Designing a minibinder against bacterial L-dopachrome isomerase

The site on this bacterial L-dopachrome isomerase posed a mixed chemical problem: its aromatic and aliphatic side chains lay among charged residues and loops with exposed backbone. A helical minibinder of 69 residues had to cover the greasy patches without stranding polar groups. All structures and changes in binding described here were predicted, and none was measured.

Target sequence: MPMLNLKCTKEIPAELLPELSGLIAGGIGKPEQYVMVVAEKATIMMAGIEGDAAFAEVKSLGGLNAAVNRSISENLCELLHMKLDIPPERIYINFESLERDHWGWNGSTFS

Starting binder sequence: SEEEALEEAKELIREILGVDVSDLDVEEILEYIREHESELEEKAEESTELRRFYFILWVVYYELEEQNQ

The two are predicted to dock like this:
């Protein structure tokens, strides 16, 4: 159950959502049908400066480790830079592995 | 524990596909799940219960894979 929650200073075009979804699925090695991508436009200040930036949270039930996280960071930063002109140095990404009883779905948890 | 996760994976495969894989070790189970991903996915579409089992199977898959690194 991977999730990407993306806040970005630029409008996220609809055609970018499939690329984000595929990036998360491929990076974690899970079928894309599990992946949720949330994308929203936000005002971001970083280092006391407003400007092009992004904040992402990647949450998953397993499949996250140092190598996976680094690969996702590289690919996500490249995608946002290439498609939205956001400097990679203004992108923060948090990675969080969740326990099965801390992930709710369909009125229950995965415990 | 790895033993508990392995036994859970075998039970989930039985619930989803109706197949007994009790003789497989961890590496064989991981390979089995990857090789039968399309069949598992197709079965998961048949009900919410099977879809929940399929999601849990992938959670267990990654638990086993991480323990086996």
């Amino acid at each position: 159950m991977p999730m990407l929650n993306l806040k970005c200073t630029k409008e996220i075009p609809a055609e970018l959502l499939p690329e984000l979804s595929g990036l998360i699925a491929g990076g974690i090695g899970k079928p894309e049908q599990y992946v949720m991508v949330v994308a929203e436009k936000a005002t971001i200040m970083m280092a006391g400066i407003e400007g092009d930036a992004a904040f992402a949270e990647v949450k998953s039930l397993g499949g996250l480790n140092a190598a996976v996280n680094r690969s996702i960071s590289e690919n996500l930063c490249e995608l946002l830079h290439m498609k939205l002109d956001i400097p990679p140095e203004r992108i923060y990404i948090n990675f969080e592995s969740l326990e099965r009883d801390h992930w709710g779905w369909n009125g229950s948890t995965f415990s | 524990s790895e033993e508990e996760a392995l036994e859970e994976a075998k039970e989930l495969i039985r619930e989803i596909l109706g197949v007994d894989v009790s003789d497989l070790d961890v590496e064989e189970i991981l390979e089995y799940i990857r090789e039968h991903e399309s069949e598992l996915e197709e079965k998961a579409e048949e009900s919410t219960e099977l879809r929940r089992f399929y999601f849990i199977l992938w959670v267990v898959y990654y638990e086993l894979e991480e323990q086996n690194q």

The binder's third helix supplied most of the initial contacts, with help from the first two. Each candidate was made by editing the baseline, the best binder up to that point.

1. Lysine in place of Arg51, on the third helix, scored level with the baseline. Both long, positive side chains lay against the target's Trp105, suggesting that this contact did not require arginine's guanidinium group.

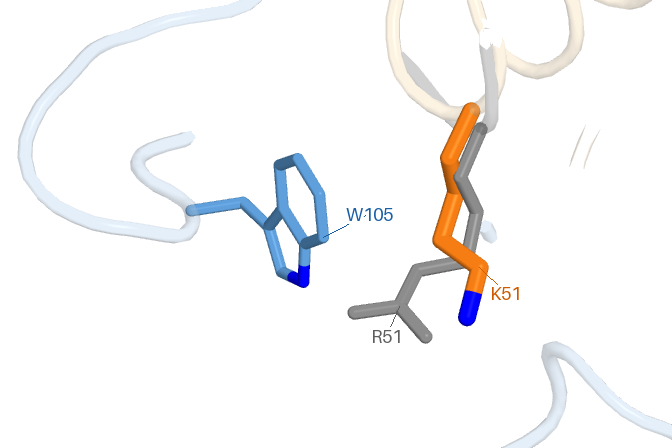
Lysine in place of binder Arg51 beside target Trp105, with the old side chain gray, the new one orange and target residues blue. Dashes in these pictures mark polar contacts in a single prediction; the text goes by what most predictions agree on, which may be fewer bonds.

2. Alanine in place of Tyr62 left predicted binding essentially unchanged. The tyrosine had hydrogen-bonded to the backbone of target Gly29 and Lys30 and rested against Lys30, Gly62 and Gly63. Alanine reached only Gly62, so those other contacts apparently brought little net benefit.

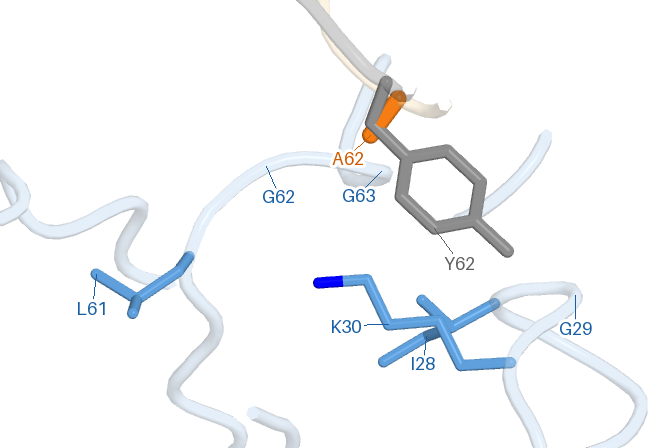
Alanine in place of binder Tyr62, with target Gly29, Lys30, Gly62 and Gly63.

3. With glutamine in place of Glu41, valine in place of Arg51 and lysine in place of Tyr54, the modelled interface deteriorated. The original residues had touched target Gln33, Trp105 and Tyr34, respectively. The candidate could not be placed reliably, and no single edit could be blamed.

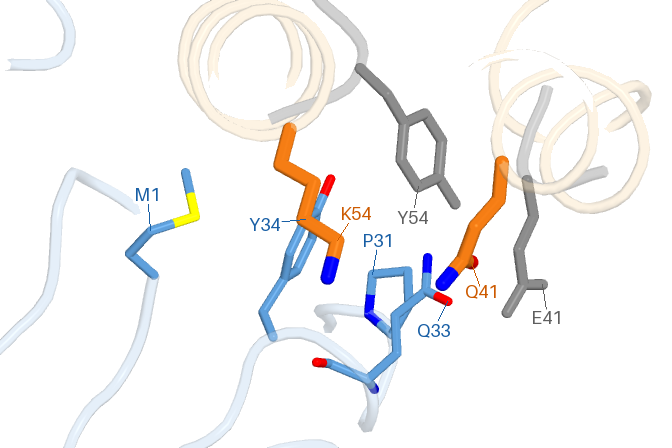
Lysine in place of binder Tyr54 and glutamine in place of Glu41, laid onto the earlier pose near target Gln33 and Tyr34.

4. Leucine in place of Phe55, with leucine in place of Gln69, made no appreciable difference to the prediction. Leu55 kept the ring's contacts with target Met1, Tyr34, Trp105 and Phe110, suggesting that an aliphatic group could also serve this hydrophobic patch. Neither residue at the binder's tail engaged the target steadily.

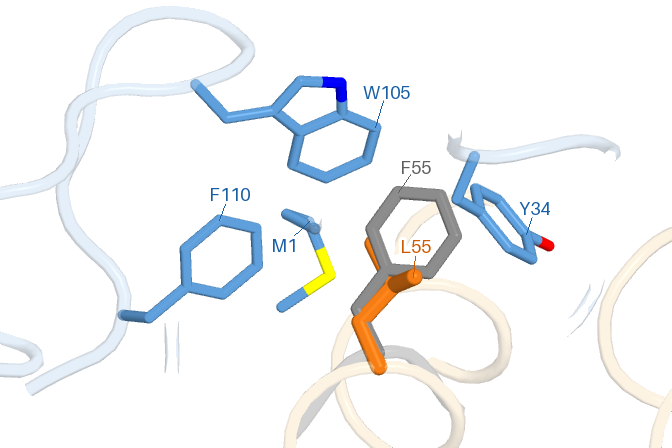
Leucine in place of binder Phe55, among target Met1, Tyr34, Trp105 and Phe110.

5. Tryptophan in place of Tyr61 scored about the same as the baseline. Neither ring made lasting contact with the target, and the starting design remained the baseline.

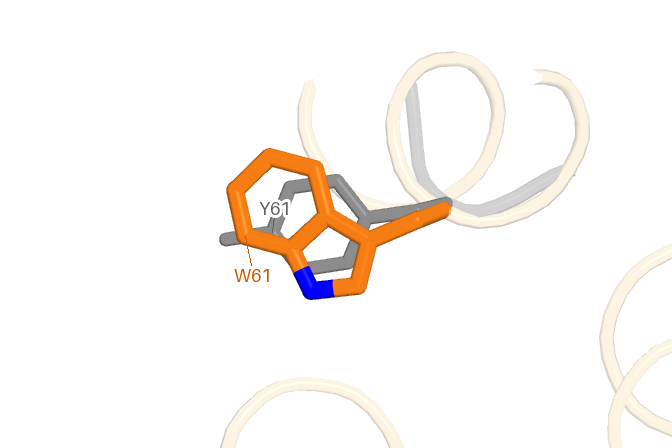
Tryptophan in place of binder Tyr61, with no target residue close enough to draw.

6. A candidate with phenylalanine in place of Val59, tryptophan in place of Tyr61 and alanine in place of Tyr62 was predicted to bind much more tightly. Phe59 kept valine's contacts with target Leu61 and Arg100 and added Gly62. Binder Trp61 now met target Gly29, while Ala62 only grazed the surface. Binder Glu45 gained a hydrogen bond to target Gln33, although Glu63 came near the similarly charged target Glu99. The other two edits had each been neutral alone, which pointed to Phe59, perhaps with their help. All three entered the baseline.

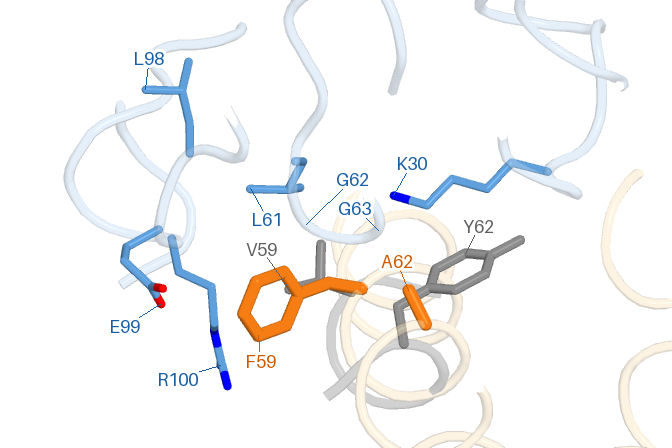
Phenylalanine in place of binder Val59 and alanine in place of Tyr62, near target Leu61, Gly62 and Arg100.

7. Leucine in place of Glu8, aspartate in place of Glu37 and tyrosine in place of Phe59 scored far below the baseline, with no dependable binding mode. Leucine could not preserve Glu8's salt bridge to target Arg100. Shortening the side chain against target Pro31, or bringing a hydroxyl toward target Leu61, may also have hurt.

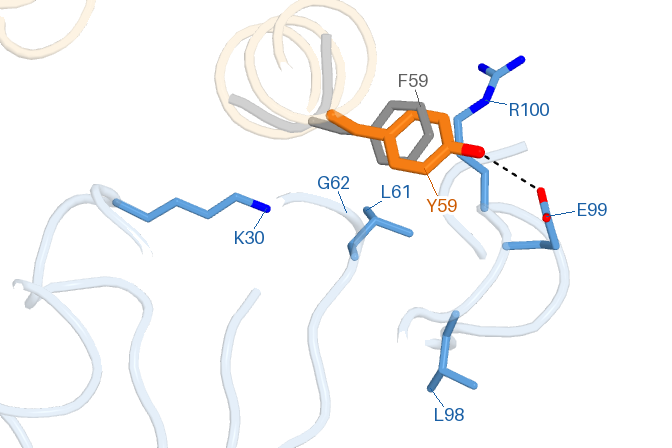
Tyrosine in place of binder Phe59, near target Leu61, Gly62 and Arg100.

8. The modelled interface deteriorated sharply with glutamate in place of Ala44, tyrosine in place of Phe55 and valine in place of Ala62. The alanines had skimmed target Tyr34 and the glycine-rich loop, respectively, and Phe55 had occupied the hydrophobic patch. Added polarity or bulk might have been responsible, but the pose was too uncertain to tell.

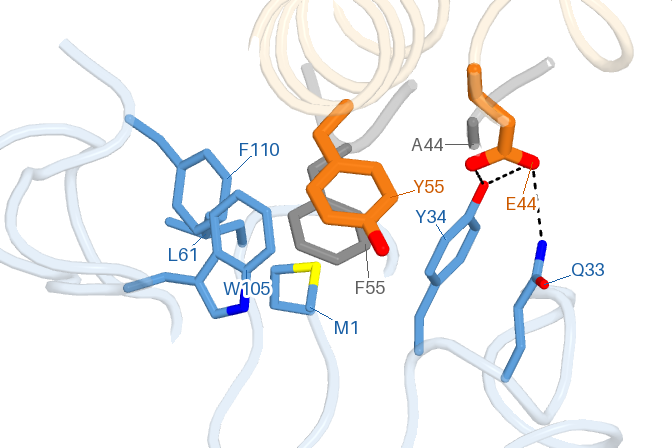
Tyrosine in place of binder Phe55 and glutamate in place of Ala44, near target Met1, Tyr34, Trp105 and Phe110.

9. Leucine in place of Ala44 and histidine in place of Tyr54 were together predicted to bind much more weakly. Both positions had bordered target Tyr34, and no convincing pose remained. Leucine may have crowded that ring, or the smaller, more polar histidine may have covered it poorly.

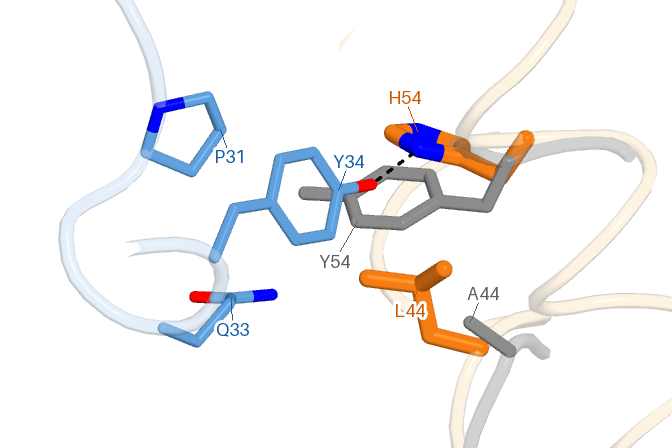
Histidine in place of binder Tyr54 and leucine in place of Ala44, beside target Pro31, Gln33 and Tyr34.

10. Leucine in place of Trp58 fell far below the baseline. The indole had lain against target Lys30 and Pro31, whereas leucine touched Tyr34. The binder's second helix also lost its contacts from Arg34, Glu37 and Glu41 to target Gly29, Pro31 and Gln33. The broad ring probably helped seat the binder along this entire loop.

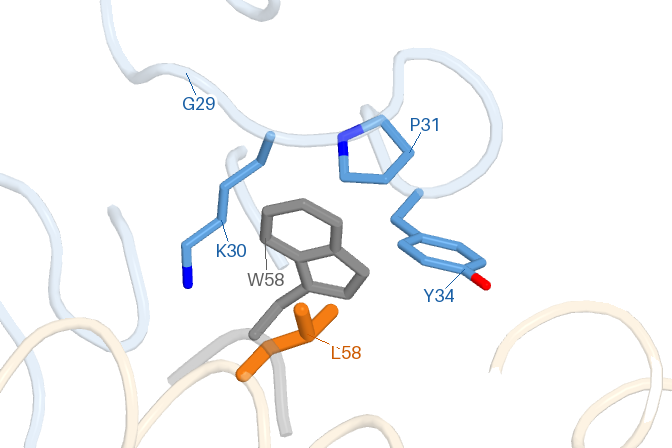
Leucine in place of binder Trp58, with target Gly29, Lys30, Pro31 and Tyr34.

11. Phenylalanine in place of Glu41, tryptophan in place of Phe55 and serine in place of Phe59 greatly weakened predicted binding and left the binder's placement unresolved. The edits put a nonpolar ring where glutamate had met target Gln33, enlarged the residue in the hydrophobic patch and removed the ring covering target Leu61. Any could have contributed.

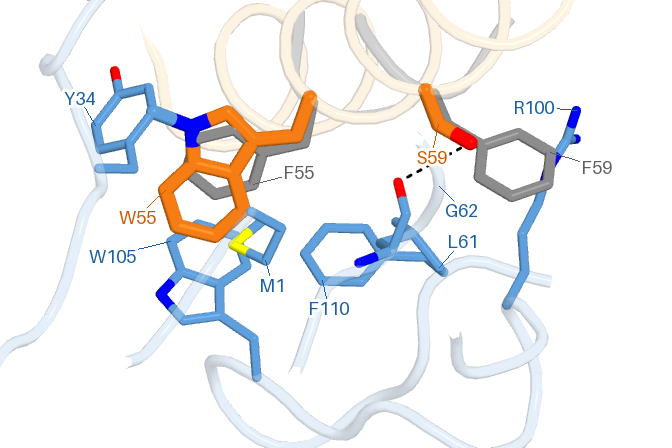
Tryptophan in place of binder Phe55 and serine in place of Phe59, near target Tyr34, Leu61, Trp105 and Phe110.

12. Combining histidine in place of Tyr54, tyrosine in place of Ile56 and arginine in place of Trp58 gave a candidate that scored far below the baseline. Nonpolar contacts with target Tyr34, Phe110 and Pro31 were all at stake, and no reliable pose emerged. Arginine may also have been repelled by target Lys30.

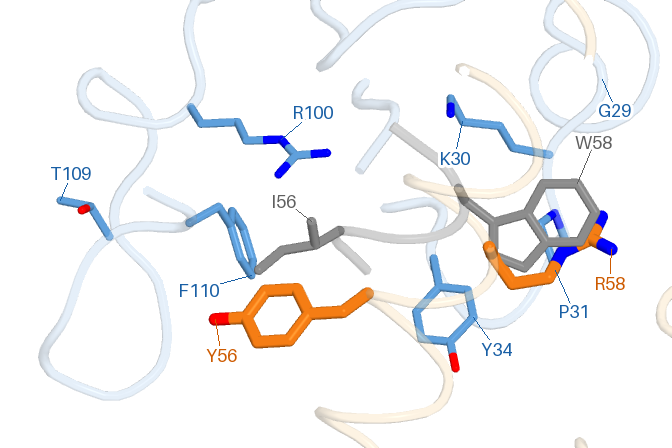
Arginine in place of binder Trp58 and tyrosine in place of Ile56, near target Lys30, Pro31 and Phe110.

13. Much weaker binding was predicted for tryptophan in place of Arg52, glutamine in place of Ile56 and valine in place of Phe59. Arg52 had hydrogen-bonded to the backbone of target Thr109 and Ser111, while Ile56 and Phe59 had covered target Phe110 and Leu61. Both kinds of contact plausibly suffered, although the new arrangement was uncertain.

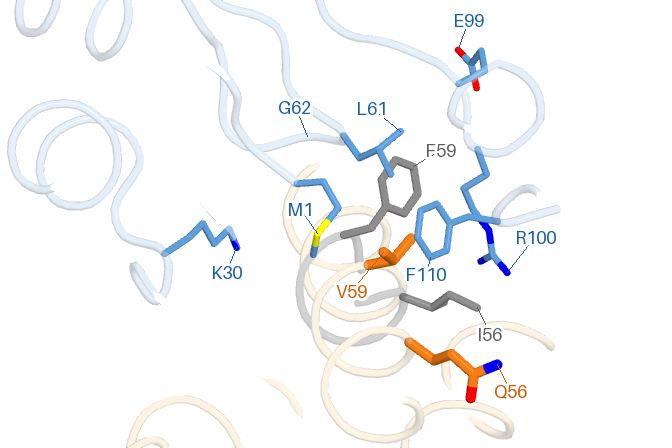
Valine in place of binder Phe59 and glutamine in place of Ile56, near target Leu61, Arg100 and Phe110.

14. With glutamine in place of Arg52 alone, the modelled interface deteriorated severely. The backbone hydrogen bonds to target Thr109 and Ser111 disappeared, as did the packing against Phe110, and glutamine merely brushed Trp105 and Thr109. Binder Arg34 and Phe59 also lost contacts farther away. Arginine's reach and multiple hydrogen-bond donors apparently anchored the binder at the end of the target chain.

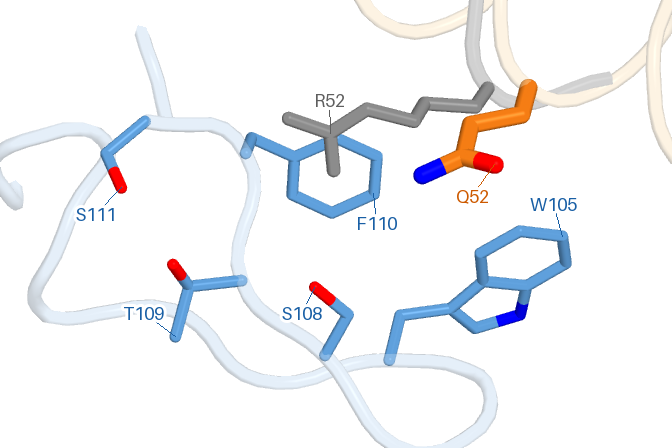
Glutamine in place of binder Arg52, with target Trp105, Thr109, Phe110 and Ser111.

15. Serine in place of Arg51, paired with phenylalanine in place of Trp58, scored far below the baseline and yielded no trustworthy pose. Serine was probably too short to span target Tyr34 and Trp105 as arginine had, and phenylalanine offered less surface to target Lys30 and Pro31. Their separate costs were unknown.

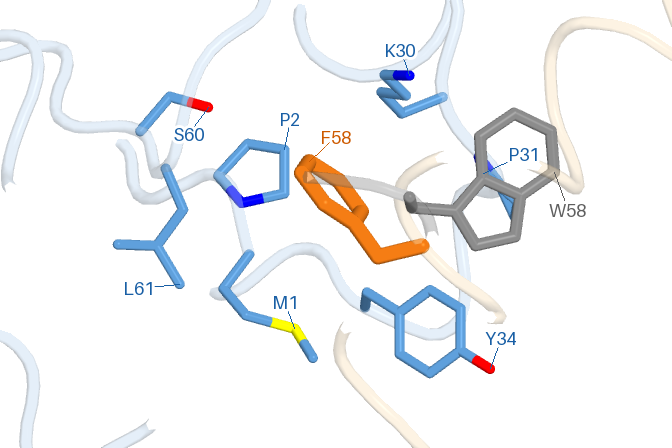
Phenylalanine in place of binder Trp58, near target Lys30, Pro31 and Tyr34.

16. Isoleucine in place of Arg52 and arginine in place of Tyr54 were predicted to bind far more weakly. Isoleucine's side chain could not hydrogen-bond to the target backbone, and target Tyr34 lost an aromatic partner. The pose was unsettled, but the result agreed with the earlier cost of replacing Arg52.

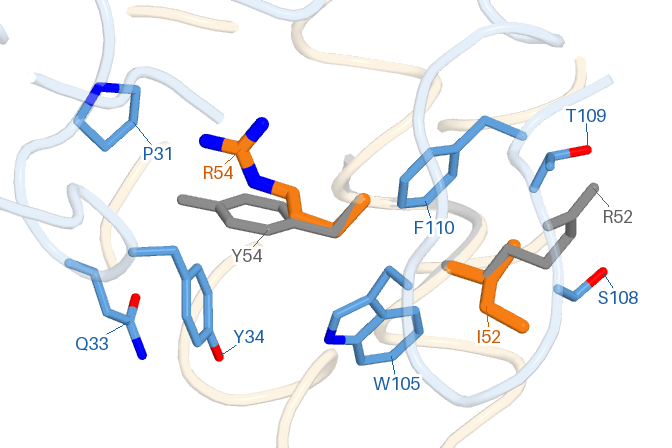
Isoleucine in place of binder Arg52 and arginine in place of Tyr54, laid onto the earlier pose near target Tyr34, Thr109 and Phe110.

17. With lysine in place of Arg51 and asparagine in place of Phe53, the modelled interface improved, and both edits joined the baseline. Lys51 retained target Tyr34 and Trp105, while position 53 had no steady target contact before or after. Binder Ala44 and Glu45 now rested against Tyr34, and Thr48 against Trp105. The helices may have settled differently, but the edited residues' own contacts did not explain the gain.

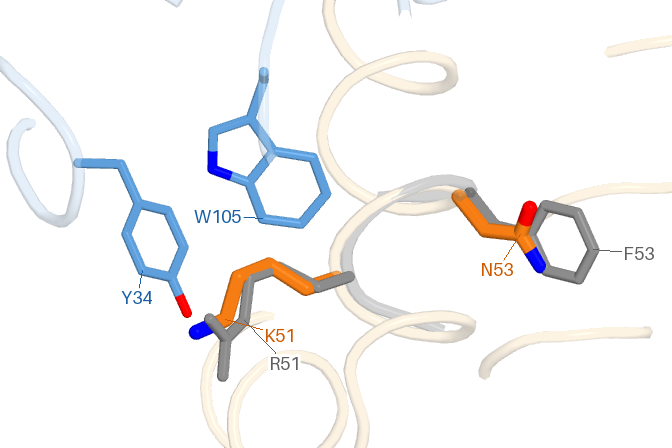
Lysine in place of binder Arg51 and asparagine in place of Phe53, with target Tyr34 and Trp105.

18. Glycine in place of Glu41, on the second helix, was predicted to bind more tightly and was carried forward. Glutamate had leaned against target Gln33, whereas glycine hydrogen-bonded to it through the binder's backbone. Removing the side chain probably let Gln33 approach the main chain.

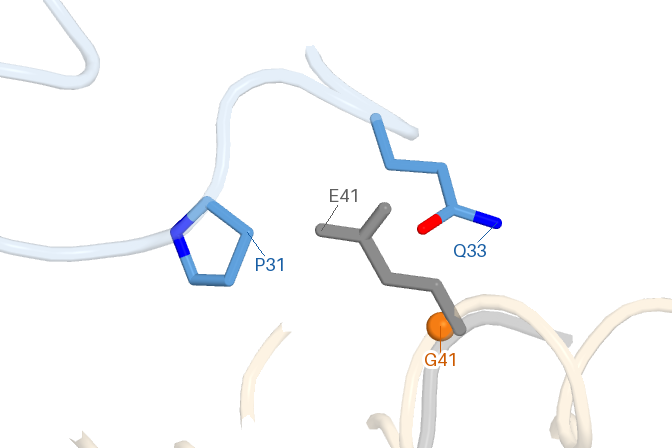
Glycine in place of binder Glu41, beside target Pro31 and Gln33.

19. Valine in place of Phe59 scored far below the baseline. It still touched target Leu61 and Arg100 but missed Gly62, and binder Ala44, Ile56 and Trp61 lost their packing against the target. New interactions, including a hydrogen bond from binder Tyr54 to target Gln33 and a salt bridge from binder Glu63 to target Arg100, did not compensate. This reversal supported a central role for the Phe59 ring.

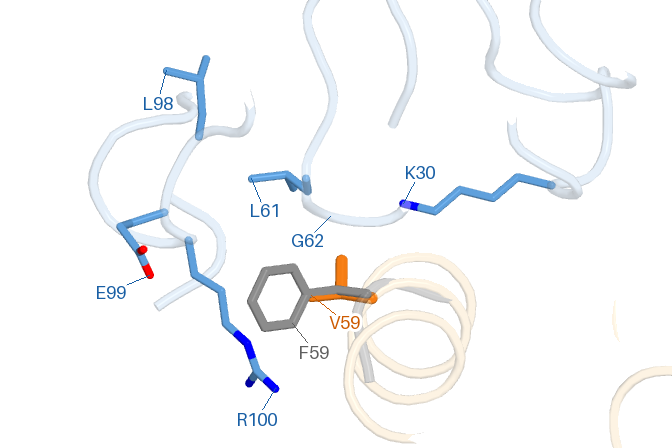
Valine in place of binder Phe59, near target Leu61, Gly62 and Arg100.

Candidate 18 was the best overall, with a confidently modelled interface and much tighter predicted binding than the starting design. It carried Gly41, Lys51, Asn53, Phe59, Trp61 and Ala62.

Final binder sequence: SEEEALEEAKELIREILGVDVSDLDVEEILEYIREHESELGEKAEESTELKRNYFILWFVWAELEEQNQ

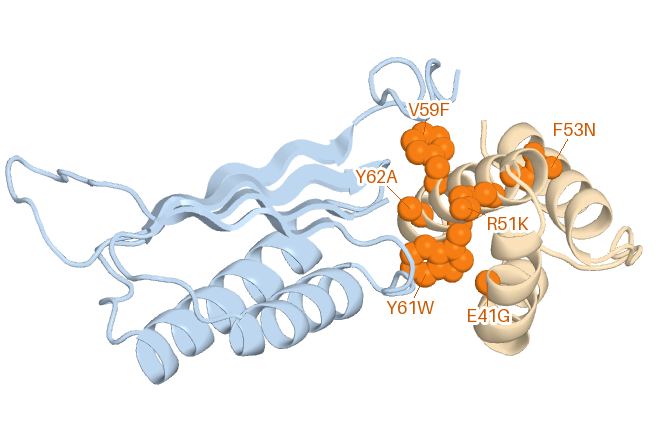
The final complex, with the target pale blue, the binder pale orange and side chains that differ from the start shown as orange spheres.

The predictions favored three anchors on the binder's third helix: arginine at 52 for the backbone of target Thr109 and Ser111, tryptophan at 58 against target Lys30 and Pro31, and phenylalanine at 59 over target Leu61, Gly62 and Arg100. Shrinking any one was costly. They also favored glycine at binder position 41, offering its backbone to target Gln33.

In the starting design, the target's hydrophobic patch accepted phenylalanine or leucine at binder position 55, and target Trp105 accepted arginine or lysine at 51. Binder Glu8, Ala44, Tyr54 and Ile56 appeared worth keeping, although they were changed only in combinations. On the same limited evidence, the predictions discouraged bulk at 44, tyrosine or tryptophan at 55, short side chains at 51 and hydroxyl-bearing residues at 59.